# Tuning an antibody interface against a HicA family toxin

The target is a type II toxin-antitoxin system HicA family toxin from a Chloroflexota bacterium: MDQPIRYRALLELVPHYGVFEDPRRGKGSERLWIRQLPDGSKRSIPVTCHHTGDVVGVGLVKAIRRRLLLTEKDGVPDEEFYARK

The starting antibody Fv, numbered sequentially along each chain, is: VH: EVQLQESGPSLVKPSQTLSLTCSVTGDPKSRPYWSWIRKFPGNKLEYMGYINSEGSTKYHPSLKSRISITRDTSKNQHYLQLSSVTTEDTATYYCANGNPFYWGEGTLVTVSA VL: DIVLTQSPATLSVTPGDSVSLSCRASQSVNHYLHWYQQKSHESPRLLIKYAKFRESGIPSRFSGSGSGTDFTLSINSVETEDFGMYFCQQSAGFPATFGGGTKLEIK

All structures and binding effects here are computed, not measured.

## Step 1: VH D27N

The predicted effect of VH D27N on binding is essentially nil. Neither aspartate nor asparagine at this CDR-H1 position makes steady contact with the target, so the charge probably matters little. The starting design remains the running best.

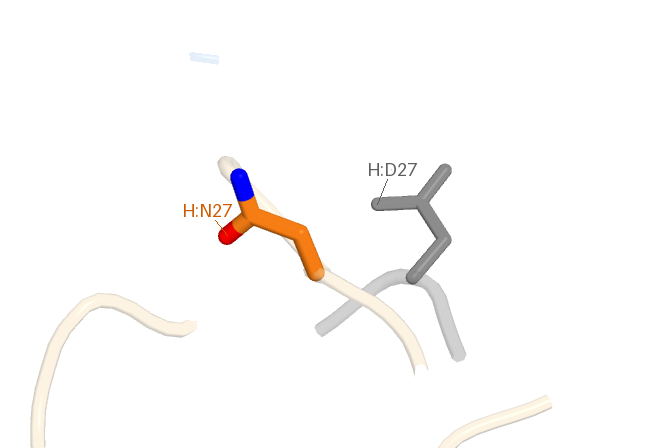
VH D27N, with the old binder laid onto the new pose and no target residue near enough to draw; close-ups show old side chains gray, new ones orange and target residues blue. Dashes in these pictures mark polar contacts in a single prediction; only those that persist from model to model count as bonds in the text.

## Step 2: VL Y50Q

In the presence of VL Y50Q, modeled binding appears diminished. The CDR-L2 tyrosine lies against target H16, Y17, G18 and F20, where a helix runs into a loop. Glutamine reaches only G18 and F20, suggesting that this patch needs the ring's breadth. Tyrosine stays.

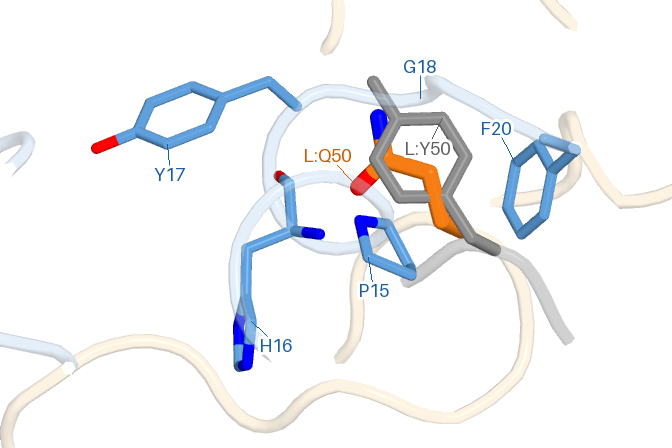
VL Y50Q beside target P15, H16, Y17, G18 and F20.

## Step 3: VH Y33I

Predicted affinity after VH Y33I is about unchanged. This CDR-H1 tyrosine rests on target P38, while isoleucine touches both P38 and D39. VL S91 gains a backbone hydrogen bond to target Q36, but VH K58 loses its bond to target D39 and VL Y32 lets go of target G18. Gains and losses may cancel, and the mutation is not kept.

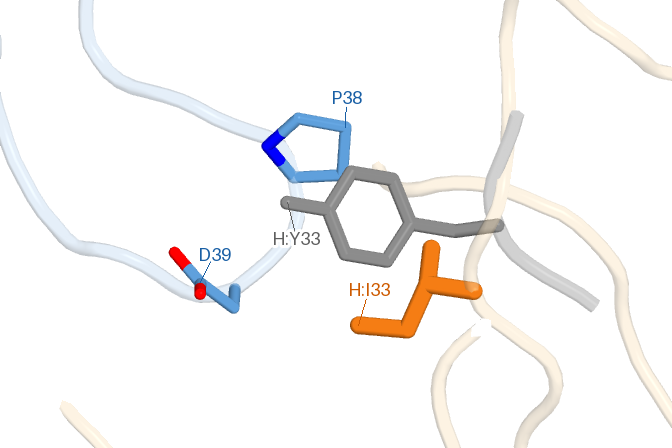
VH Y33I beside target P38 and D39.

## Step 4: VL Y50S

When VL Y50S is modeled, the complex is severely destabilized, and the antibody cannot be placed reliably. Serine is presumably too small to replace tyrosine across target H16, Y17, G18 and F20. As with glutamine, losing the ring is costly, so tyrosine stays.

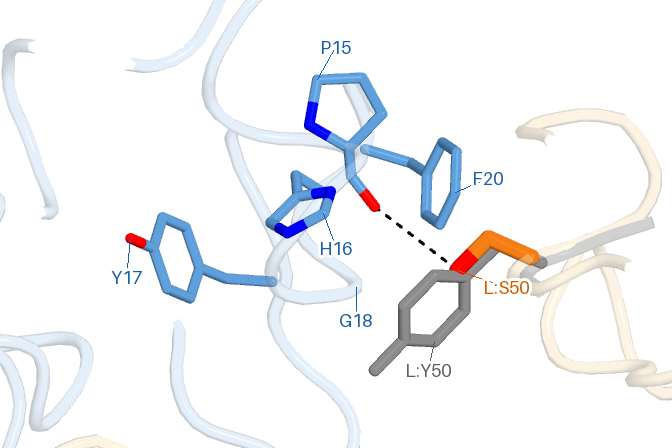
VL Y50S near target P15, H16, Y17, G18 and F20.

## Step 5: VL Y32V

The VL Y32V mutant is expected to bind far less tightly than the running best. This CDR-L1 tyrosine hydrogen-bonds to the backbones of target G18 and Q36 and packs against both, as well as F20. Valine has neither the reach nor the hydroxyl, which may explain why no dependable pose emerges. It is discarded.

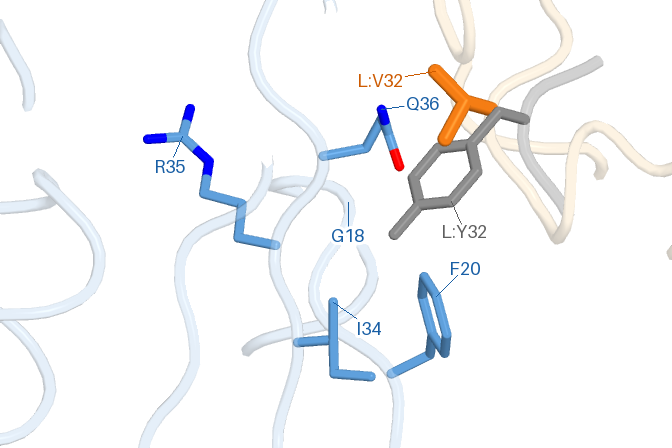
VL Y32V near target G18, F20, I34, R35 and Q36.

## Step 6: VH P32R

The predicted effect of VH P32R is favorable. Proline in CDR-H1 only grazes target D74, whereas arginine forms a salt bridge with it and packs against both D74 and L69. VH R31 also settles onto target G75, while VH S30 loses its backbone hydrogen bond there. Pairing a long, positive side chain with the aspartate likely outweighs that loss. This becomes the running best.

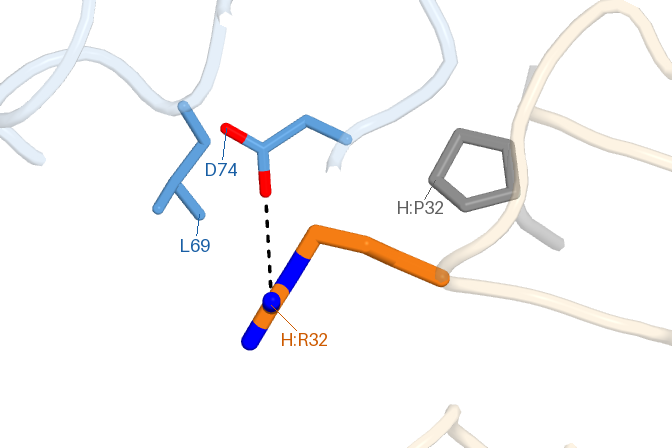
VH P32R beside target L69 and D74.

## Step 7: VL F53L

With VL F53L, modeled binding appears enhanced. Phenylalanine and leucine at this CDR-L2 position both contact target P15 and H16. Leucine may fit the helix surface more comfortably, but the contacts do not reveal why it helps. The mutation is carried forward.

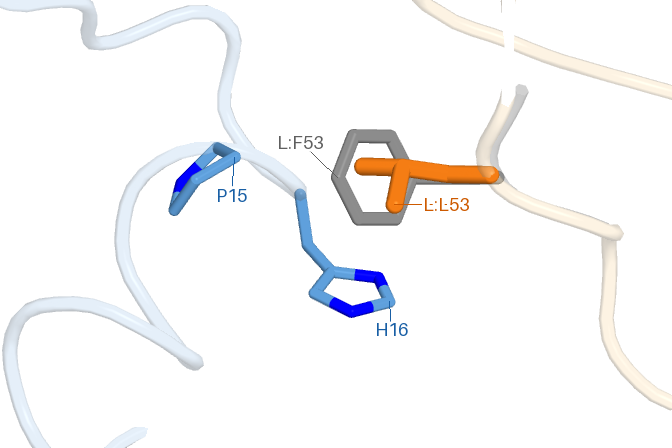
VL F53L beside target P15 and H16.

## Step 8: VH S53R

Predicted affinity after VH S53R is much the same. Serine in CDR-H2 has no steady partner. Arginine packs against target K73, hydrogen-bonds to its backbone and forms a salt bridge with D74. The cost of desolvating and ordering a flexible side chain may offset these gains. The running best is unchanged.

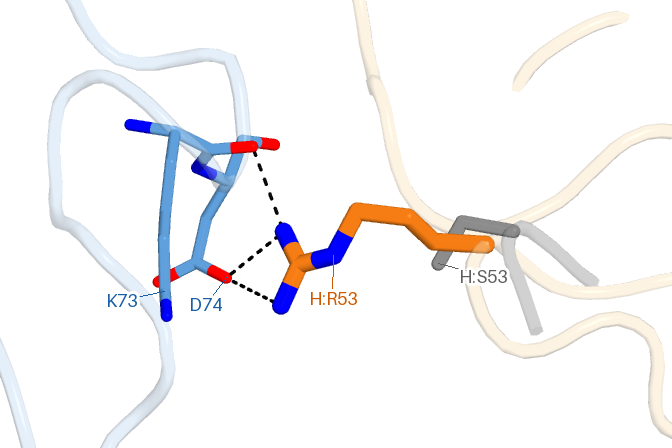
VH S53R beside target K73 and D74.

## Step 9: VL A92E

Modeling VL A92E gives a less stable complex. Glutamate keeps this CDR-L3 position's backbone hydrogen bond to target Q36, adding another bond to Q36 and a salt bridge with K42. VH Y33 also gains contact with target D39. These additions do not explain the decline, though partly burying a charge could be costly. Alanine stays.

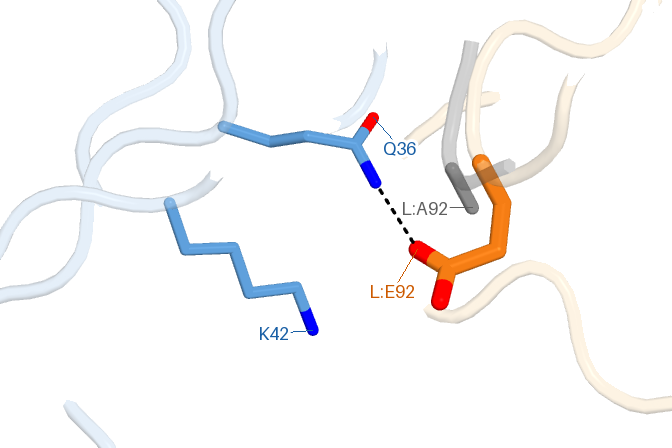
VL A92E beside target Q36 and K42.

## Step 10: VH Y33F and VL F94E

The double mutant VH Y33F with VL F94E is predicted to bind far more weakly than the running best. VH F33 touches target P38 and D39, while VH K58 loses its hydrogen bond to D39. In CDR-L3, VL F94 brushes target P38, D39 and G40; glutamate brushes only the last two. An acid beside D39 is a plausible liability, particularly as VH Y33I tolerated losing the same hydrogen bond. Neither mutation is isolated, however, and both are dropped.

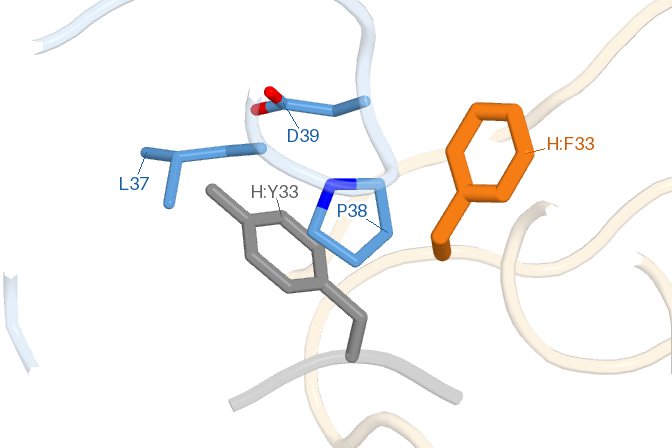
VH Y33F beside target L37, P38 and D39.

## Step 11: VH Y33V and VL K49S

The computed effect of VH Y33V with VL K49S is strongly unfavorable. Valine still contacts target P38. In the running best, framework residue VL K49 lies against target H16 and hydrogen-bonds to its backbone; serine does neither.

VL S91 gains a bond to target Q36, but VH K58 and VL Y32 lose theirs to target D39 and G18, and VH R32 stops packing against target D74. Shortening both side chains may loosen the whole interface. Neither mutation is kept.

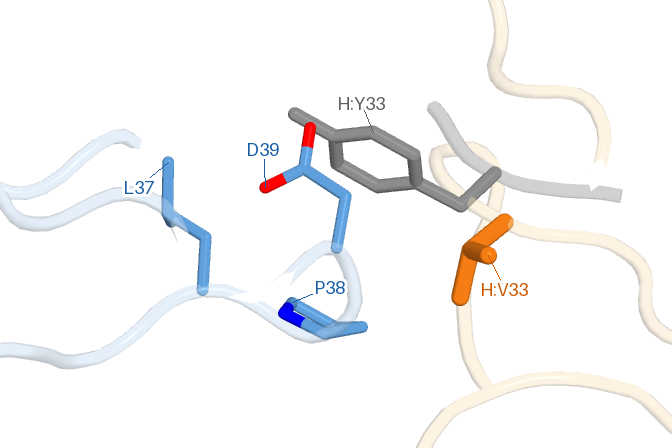
VH Y33V beside target L37, P38 and D39.

## Step 12: VH R31N and VL L53S

In the presence of VH R31N and VL L53S, predicted binding appears diminished. VH R31 rests on target G75, whereas asparagine only skims D74 and G75. Likewise, serine trades leucine's packing against target P15 and H16 for glancing contact. Either loss could account for the result, and the running best stands.

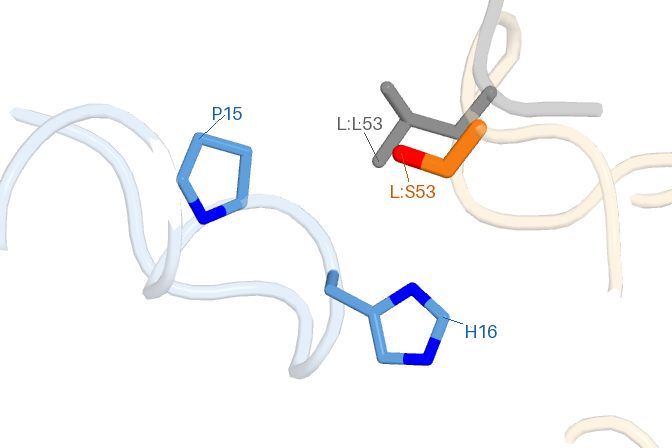
VL L53S beside target P15 and H16.

## Step 13: VH S53R and VH N99F

Predicted affinity after VH S53R with VH N99F is improved. VH R53 hydrogen-bonds to the backbone of target K73 and packs against G75. In CDR-H3, phenylalanine replaces asparagine against target P38, offering a nonpolar face to the proline ring.

VH R31 gains contact with target P77 and a salt bridge with E80, and VH R32 gains a hydrogen bond to the backbone of target D74. VL K49 and VL Y50 stop packing against target H16. Since VH S53R alone was neutral, the benefit probably comes from phenylalanine or from the combination. Both enter the running best.

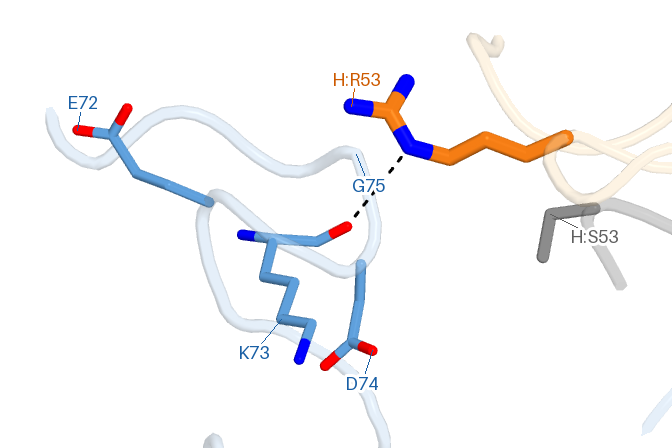
VH S53R beside target E72, K73, D74 and G75.

## Step 14: VH F101E and VL A92E

When VH F101E and VL A92E are modeled together, the complex is destabilized. VH position 101, in CDR-H3, has no steady target contact before or after, and VL E92 merely keeps the backbone bond to target Q36. VH Y33 gains a hydrogen bond to target D39 and VH R53 a salt bridge with target D74, but the contacts VH R31 and VH R32 gained in step 13 disappear. VL A92E was unfavorable alone, making it a reasonable suspect. Both mutations are dropped.

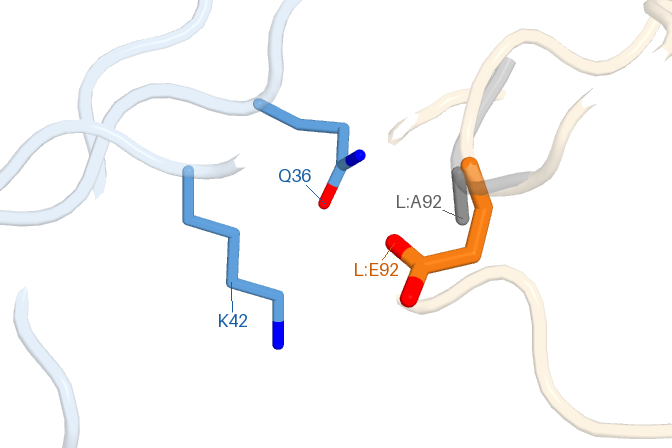
VL A92E beside target Q36 and K42.

## Step 15: VH F99Y and VL Y32E

The mutant combining VH F99Y and VL Y32E is expected to bind far less tightly than the running best, and it yields no trustworthy pose. The first mutation adds a hydroxyl to the ring facing target P38. The second puts a charge in place of the tyrosine spanning target G18, F20 and Q36. Given the similar result with VL Y32V, losing that tyrosine is the likelier cause. Neither is retained.

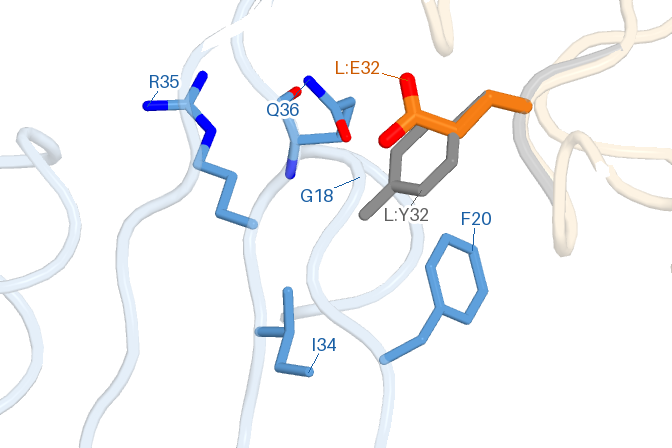
VL Y32E, with the variant laid onto the earlier design's pose, near target G18, F20, I34, R35 and Q36.

## Step 16: VH E54R and VL S91H

The predicted effect of VH E54R with VL S91H is unfavorable. VH position 54, in CDR-H2, finds no steady partner with either charge. In CDR-L3, serine grazes target Q36 and L37, and histidine extends that light contact to P38. VH R31 loses its salt bridge with target E80, and VH R32 its hydrogen bond to the target D74 backbone. The pose may have shifted, but which mutation is responsible is unclear. Both are discarded.

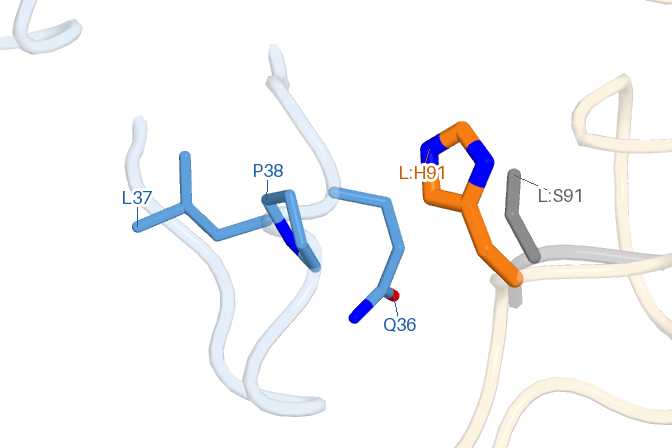
VL S91H beside target Q36, L37 and P38.

## Step 17: VH Y50M

With VH Y50M, modeled binding appears unaffected. The CDR-H2 tyrosine lies against target D39, and methionine contacts both P38 and D39. A flexible nonpolar chain seems an adequate substitute here, but offers no clear advantage and is not adopted.

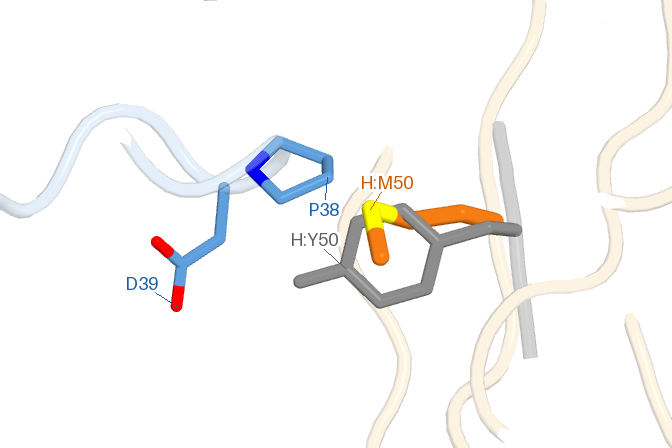
VH Y50M beside target P38 and D39.

## What this target wants

The best design comes from step 13 and carries VH P32R, VH S53R, VH N99F and VL F53L. Its interface is modeled with confidence, and it is predicted to bind far better than the starting antibody.

Its sequence is: VH: EVQLQESGPSLVKPSQTLSLTCSVTGDPKSRRYWSWIRKFPGNKLEYMGYINREGSTKYHPSLKSRISITRDTSKNQHYLQLSSVTTEDTATYYCANGFPFYWGEGTLVTVSA VL: DIVLTQSPATLSVTPGDSVSLSCRASQSVNHYLHWYQQKSHESPRLLIKYAKLRESGIPSRFSGSGSGTDFTLSINSVETEDFGMYFCQQSAGFPATFGGGTKLEIK

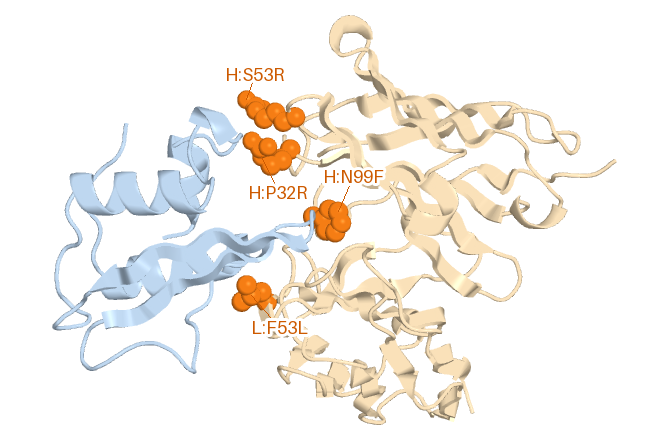
The final complex, with the target pale blue, the binder pale orange and side chains that differ from the start as orange spheres.

The predictions favor two tyrosines as anchors: VL Y32 across target G18, F20 and Q36, and VL Y50 across target Y17, G18 and F20. Beside them, target P15 and H16 prefer leucine to phenylalanine at VL 53.

On the target's K73 to E80 stretch, the predictions favor long, positive side chains. VH R32 pairs with D74 and has the clearest support. VH R31 reaches E80, while VH R53 bonds to the K73 backbone but brings no gain alone. Around target P38 and D39, they favor nonpolar packing from VH F99, with some latitude at VH 33 and VH 50, while VH K58 bonds to the D39 backbone.

They disfavor replacing either anchor tyrosine with a smaller, nonaromatic residue, and placing glutamate at VL 92. With less certainty, they also argue against an acid at VL 94 and against shortening VL K49, VL L53 or VH R31. An extra salt bridge does not by itself ensure better predicted binding.